User: A lone histidine sits among the acidic and aliphatic residues of a site on a YlxR domain-containing protein from Kocuria. How does this antibody Fv engage it?

Target: MSADSRRTCIGCRTTEHPDQLVRVVTEPTDSGLRAVVDRDGRLGGRGAWLHPSHECLDSALRRRAFRRAFRAVVDTEAVAPALDALLSTGAAPATGRTSADHSRPRTAARAVRPDR

Starting Fv: VH: EVQLVESGGGLVQPGGSLRLSCAASGFTFSIYSMNWVRQAPGKGLEWVGEIKLGDGDYTTHYAESVKGRFTISRDDSKNSLYLQMNSLKTEDTAVYYCARAYVTDPRVGGVIIVFSPWGQGTTVTVSS VL: DIVMTQTPLSLSVTPGQPASISCKSSQSLLDSYGYTLLNWVLQKPGQSPQRLIYEASKRFSGVPDRFSGSGSGTDFTLKISRVEAEDVGVYYCMQNRIPRTFGQGTKLEIK

Predicted structure:
Amino acid sequence: MSADSRRTCIGCRTTEHPDQLVRVVTEPTDSGLRAVVDRDGRLGGRGAWLHPSHECLDSALRRRAFRRAFRAVVDTEAVAPALDALLSTGAAPATGRTSADHSRPRTAARAVRPDR
Amino acid sequence: EVQLVESGGGLVQPGGSLRLSCAASGFTFSIYSMNWVRQAPGKGLEWVGEIKLGDGDYTTHYAESVKGRFTISRDDSKNSLYLQMNSLKTEDTAVYYCARAYVTDPRVGGVIIVFSPWGQGTTVTVSS
Amino acid sequence: DIVMTQTPLSLSVTPGQPASISCKSSQSLLDSYGYTLLNWVLQKPGQSPQRLIYEASKRFSGVPDRFSGSGSGTDFTLKISRVEAEDVGVYYCMQNRIPRTFGQGTKLEIK
């Protein structure tokens, strides 16, 4: 197993493959730093890793883990809604189990690469 | 069910004090910033203040009309938000709502704050 | 403080007719990332306020598409293309900078 590819969740402190976690970075604002979820993996700077769950976010906030990871006071109010958006898209739709019949759709779908 | 329930309103004399509570249920309270908004009888909505999260040092901000007299606090272990109101004036007479701050843009960039949900409100009357 | 000015303050509309509400801010609500920090809130009679539109023009889930918001910078408009009885209430614009401020409200009634 390759430990070099793994990351530690700042909430529960469990080490995982990066595809099990989301990356959180900071961005400057007029009033200081804001924590944002780096959905596409395109943001620079210091990153922290988190399970996309309210439980892990709660644990991180209770321990001030973002403040420690970023070495600054940071506004984390955008993190929960970003996780909610990810959890919403990950929820099985009501129609989710008709897997079979069609092989893939033929219409040109714009390829969207989720970037973690 | 996501709910906010305010309590602690009542009748108080000018110069008095009152403490409002807001009980949260159905969501993880600690991960959301919280706000107080008030509405005087027959008047519009007025933002009172906000309290941020633990990694933001529970920083608070207040409307000028209440600064120095009102204190917002929270207890994440009790899923509760508080408004301590001191040196009350007749113009503080209002229905007081608590509201959860919800950011609707999960992408990098600006923050769009929406208040959802709101509580049912608790009435504060300041009169002689 | 950013002053939010709504016009009109009261509006009486025949059912099925359109309504339009203006909101002007004393400062630009465009942030450095290009987001417009303007929301619309509805308070129906006897109820707590509820969310309606965010970022000037984006409807929340469950908001009918007869509601539309537009504008940028300092001038914003909420339109209802065909007013229904359930639309009665007071409409507020709210800006998101600190300290947050609301417009005075526009009371929509059915005639």

Model: I mark binder residues HC or LC for heavy or light chain, numbered sequentially along each; unmarked residues are the target's. HC Ile31 rests against His54, Leu57, Asp58, Leu61 and Ala80. HC Asp55 hydrogen-bonds to the backbone of Phe66 and Arg67, while the third HC loop stretches from Pro81 to Val36. Every structure, and every gain, loss or tie I describe, is computed rather than measured.

User: What does HC Leu53Asn + HC Pro106Ile do?

Model: This mutant is predicted to bind much more weakly. In the template, meaning the best design so far, HC Leu53 lies against Thr76 and HC Pro106 against Ala82. The mutant has no reliable placement, so contacts cannot explain the drop.

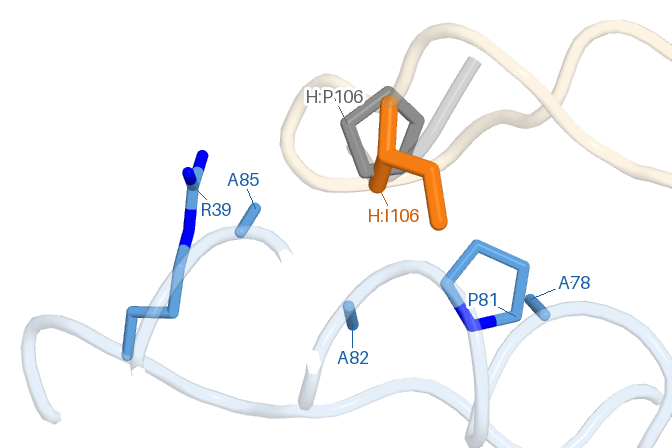
HC Pro106Ile is shown with the old side chain gray, the new one orange, and target residues, including Pro81, Ala82 and Ala85, blue. Here and below, any dashes link polar atoms that lie close in one sampled model; the text counts only contacts that most of the models share.

User: And HC Asp55Asn + HC Gly109Asn?

Model: It comes out behind in the prediction. The binder shifts, and HC Asn55 contacts Leu61 and Val74 but lacks the bonds to Phe66 and Arg67. A carboxylate may suit that arginine-flanked backbone better than an amide. HC Asn109 also trades a backbone bond to Glu27 for contact with Val36.

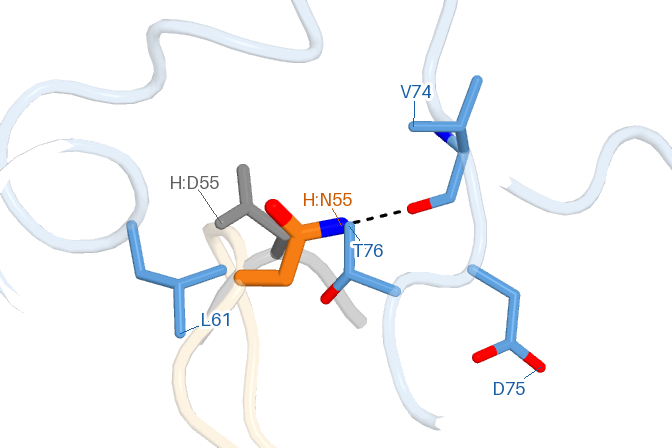
HC Asp55Asn appears near Leu61 and Val74, with the old binder laid onto the new pose.

User: What about HC Asp55Gln + LC Tyr33Glu?

Model: The pair is predicted to be strongly deleterious. HC Gln55 reaches Arg64 and Arg67 but misses the aspartate's bonds to Phe66 and Arg67. LC Glu33 finds no stable partner, whereas the tyrosine bonds to the Pro28 backbone. The pose moves, and contacts with Asp58 and Glu27 also go.

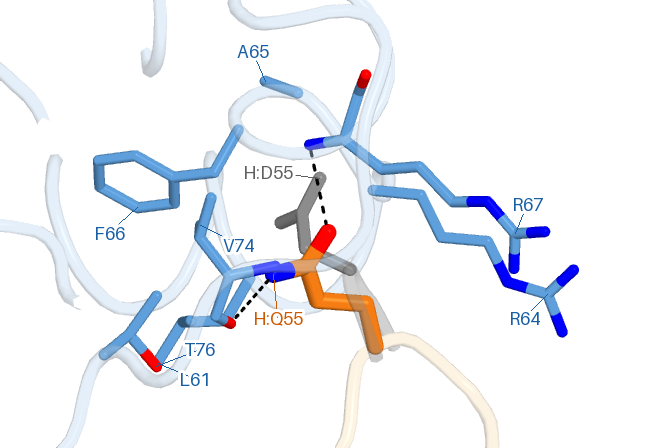
HC Asp55Gln is shown with Arg64, Phe66 and Arg67.

User: How does HC Ser30Ile + HC Asp55Gln fare?

Model: It falls far behind in the prediction. Isoleucine lacks the hydroxyl that HC Ser30 offers Asp58, and the HC Asp55 carboxylate is gone too. Either could matter, but the modelled complex is too uncertain to say.

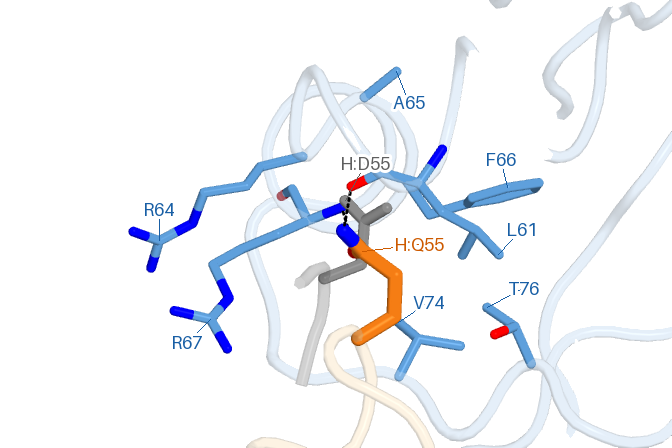
Leu61, Arg64 and Arg67 are drawn around HC Asp55Gln.

User: And HC Ser33Asn + HC Asp55Val?

Model: Much weaker binding is predicted. HC Ser33 hydrogen-bonds to Glu77 in the template, and valine cannot reproduce the side-chain bonds of HC Asp55. No trustworthy pose shows what the replacements do.

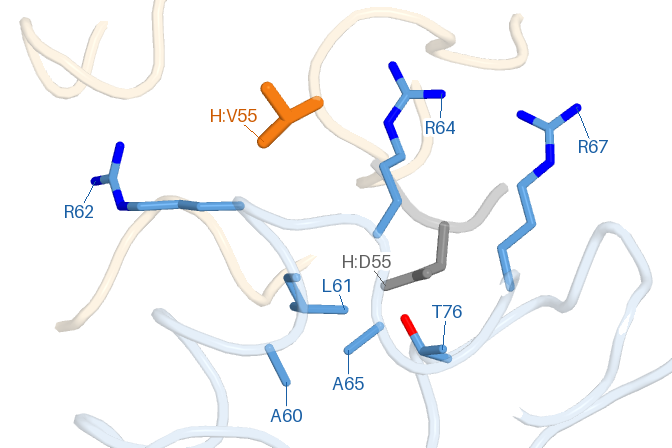
HC Asp55Val appears near Leu61, Arg64 and Arg67, with the mutant laid onto the template's pose.

User: What happens with HC Asp55Val + HC Val108Met?

Model: The mutant is predicted to bind more weakly. In a shifted pose, HC Val55 only grazes Leu61, Arg62 and Arg64, while HC Met108 keeps Leu43 but loses Val36. The missing aspartate bonds are a plausible cause, though not an isolated one.

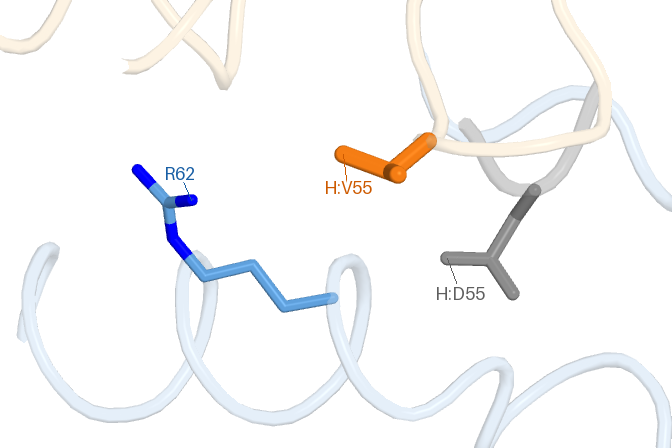
HC Asp55Val is shown with Arg62, the old binder laid onto the new pose.

User: What about HC Leu53Phe + HC Ile113Leu?

Model: It comes out far behind in the prediction. HC Phe53 adds Leu61 and Glu77 to the Thr76 contact, and HC Leu113 meets Glu77 more fully. But the binder moves, separating HC Asp55 from Phe66 and HC Thr28 from Asp58. The extra packing seems not to repay those losses.

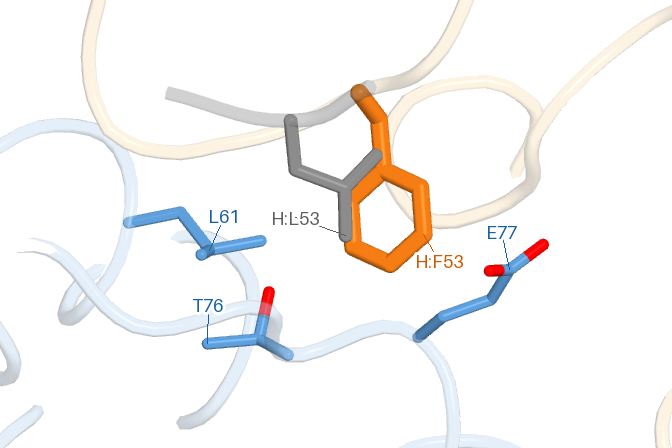
HC Leu53Phe is shown with Leu61, Thr76 and Glu77.

User: And HC Tyr102Asp + HC Val108Gly?

Model: This mutant is predicted to bind more tightly and becomes the template. Both positions largely give up their packing, HC Asp102 on Pro81 and HC Gly108 on Val36 and Leu43. Meanwhile HC Tyr32 gains Pro81, HC Val111 gains Ala78, and the HC Asp55 backbone bonds to Arg67, although HC Val103 leaves Glu77. Smaller residues may let the loops settle differently, but neither substitution can be credited alone.

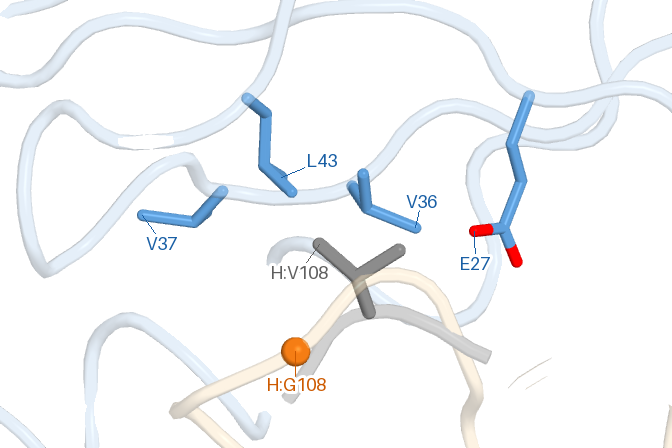
HC Val108Gly is shown with Val36 and Leu43.

User: What does HC Tyr32Phe + HC Gly56Leu do?

Model: It is predicted to be deleterious. Without the hydroxyl, HC Phe32 loses the bond to Asp84, though it adds contact with His54. HC Leu56 presses against Asp75, where the glycine hardly meets the target. New hydrogen bonds form to Thr76 and Asp30, but HC Lys52, HC Leu53 and HC Asp55 lose packing, perhaps crowded by the leucine.

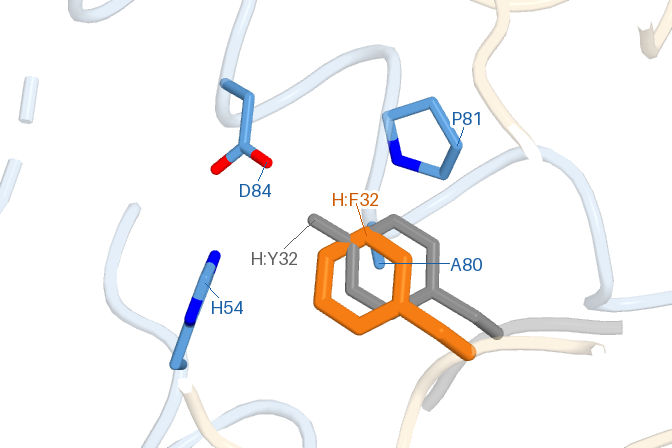
HC Tyr32Phe is shown with His54, Ala80, Pro81 and Asp84.

User: How about HC Ser30Glu + HC Pro106Asp?

Model: The prediction puts it far behind. HC Ser30 bonds to Asp58, so a glutamate there could be repelled, while HC Pro106 only brushes the target around Ala82. Without a dependable pose, repulsion remains a guess.

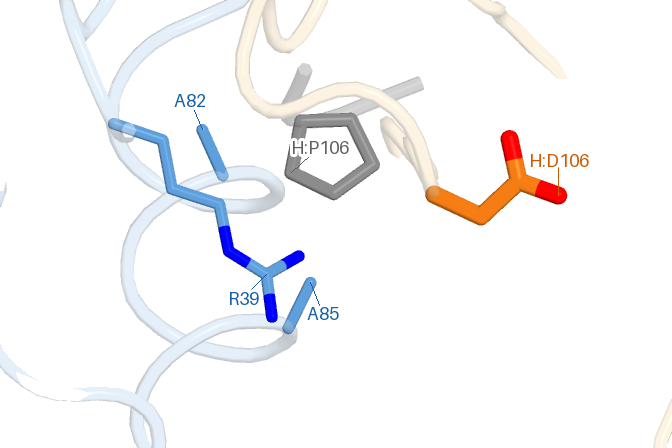
HC Pro106Asp appears near Arg39, Ala82 and Ala85, with the mutant laid onto the template's pose.

User: And HC Thr28Ile + HC Gly54Ile?

Model: The pair is predicted to be beneficial, and both substitutions join the template. HC Ile28 lies against His54 instead of Asp58. HC Ile54, replacing a barely engaged glycine, rests on Asp75 and bonds to Arg67 through its backbone. The pose shifts, costing some packing but giving HC Asp55 a salt bridge to Arg67 and the loop's backbone new bonds to Thr76. That polar network may explain the gain.

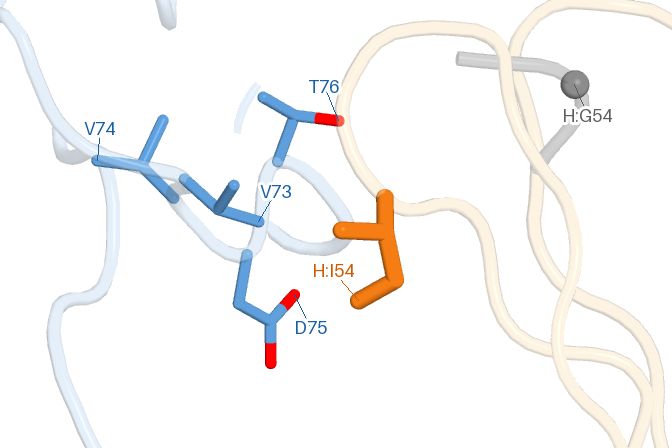
HC Gly54Ile appears near Val74, Asp75 and Thr76, with the old binder laid onto the new pose.

User: What happens with HC Tyr32Phe + HC Asp57Gly?

Model: It is predicted to bind more weakly. HC Phe32 again lacks the Asp84 bond, and HC Gly57 forfeits salt bridges to Arg64 and Arg67. As the binder moves, HC Ile54 lets go of Arg67 and Asp75, suggesting that those bridges help position the loop.

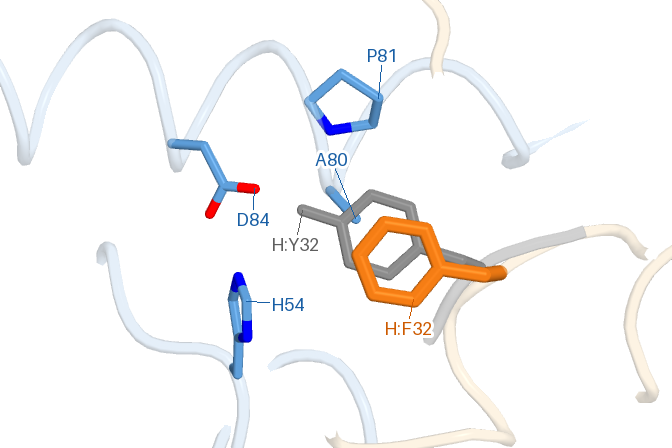
His54, Ala80 and Asp84 are drawn around HC Tyr32Phe.

User: What about HC Ile28Gln + HC Tyr32Phe?

Model: It comes out ahead in the prediction and becomes the template. HC Gln28 keeps the His54 contact and adds a hydrogen bond to Asp58, as suits a long side chain with a polar tip. HC Phe32 stays on Ala80 and Pro81 without the Asp84 bond, and HC Ser33 loses its bond to Glu77 as the pose shifts. Since the other HC Phe32 mutants fall behind, glutamine is the likelier contributor, but no mutant isolates it.

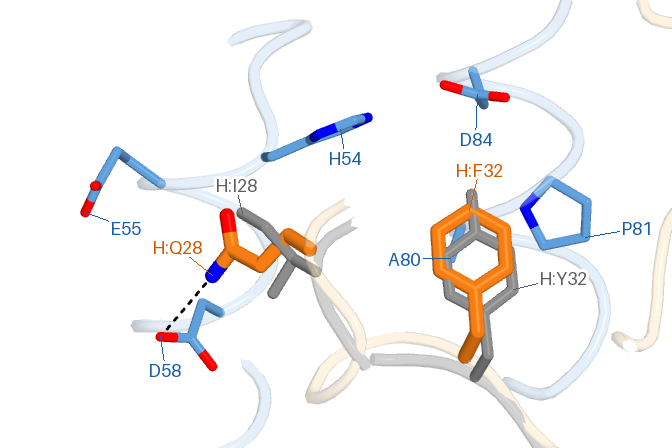
HC Ile28Gln + HC Tyr32Phe is shown with His54, Asp58, Ala80 and Pro81.

User: And HC Val111Ala + LC Tyr33Phe?

Model: The pair is predicted to be roughly neutral, so the template stays. HC Ala111 exchanges packing on Val36 and Ala78 for a backbone bond to Arg34, while LC Phe33 keeps Pro28 and adds Glu27. These changes may offset each other.

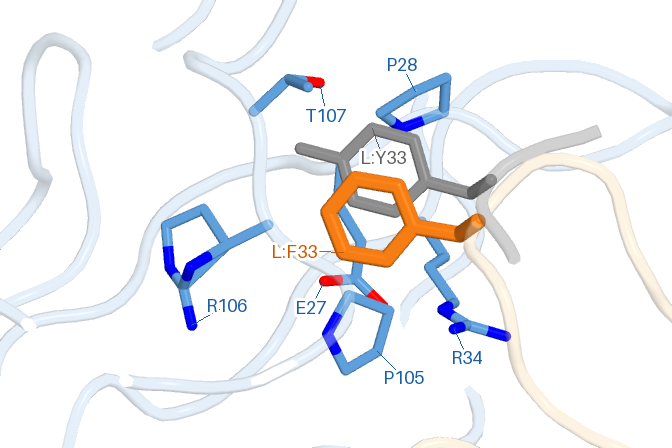
LC Tyr33Phe is shown with Glu27, Pro28 and Arg34.

User: Which design is best overall, and what does this target want?

Model: The best carries HC Thr28Gln + HC Tyr32Phe + HC Gly54Ile + HC Tyr102Asp + HC Val108Gly and is predicted to bind much more tightly than the start.

Final Fv: VH: EVQLVESGGGLVQPGGSLRLSCAASGFQFSIFSMNWVRQAPGKGLEWVGEIKLIDGDYTTHYAESVKGRFTISRDDSKNSLYLQMNSLKTEDTAVYYCARADVTDPRGGGVIIVFSPWGQGTTVTVSS VL: DIVMTQTPLSLSVTPGQPASISCKSSQSLLDSYGYTLLNWVLQKPGQSPQRLIYEASKRFSGVPDRFSGSGSGTDFTLKISRVEAEDVGVYYCMQNRIPRTFGQGTKLEIK

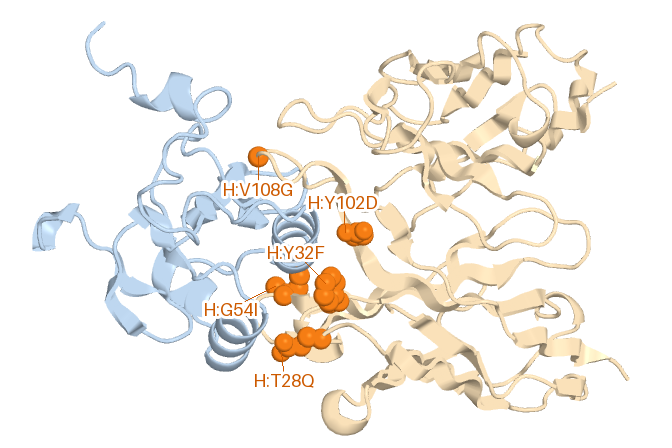
The final complex shows the target in pale blue and the binder in pale orange, with side chains that differ from the start as orange spheres.

Because substitutions come in pairs, preferences at single positions are inferences. The predictions favor acidic HC Asp55 and HC Asp57 facing Arg64, Arg67 and the Phe66 backbone, with HC Lys52 pairing with Asp75 and Glu77, and aliphatic HC Leu53 and HC Ile54 between them. Along the His54 helix, they favor hydrophobic HC Ile31 plus neutral hydrogen-bond donors for Asp58, namely HC Gln28 and HC Ser30. An aromatic ring at HC position 32 covers Ala80 and Pro81, and smaller residues are favored together at HC positions 102 and 108.

The predictions argue against replacing HC Asp55, even with an amide, removing the charge of HC Asp57, exchanging HC Leu53 for asparagine or phenylalanine, or putting bulky side chains at HC positions 30 and 56.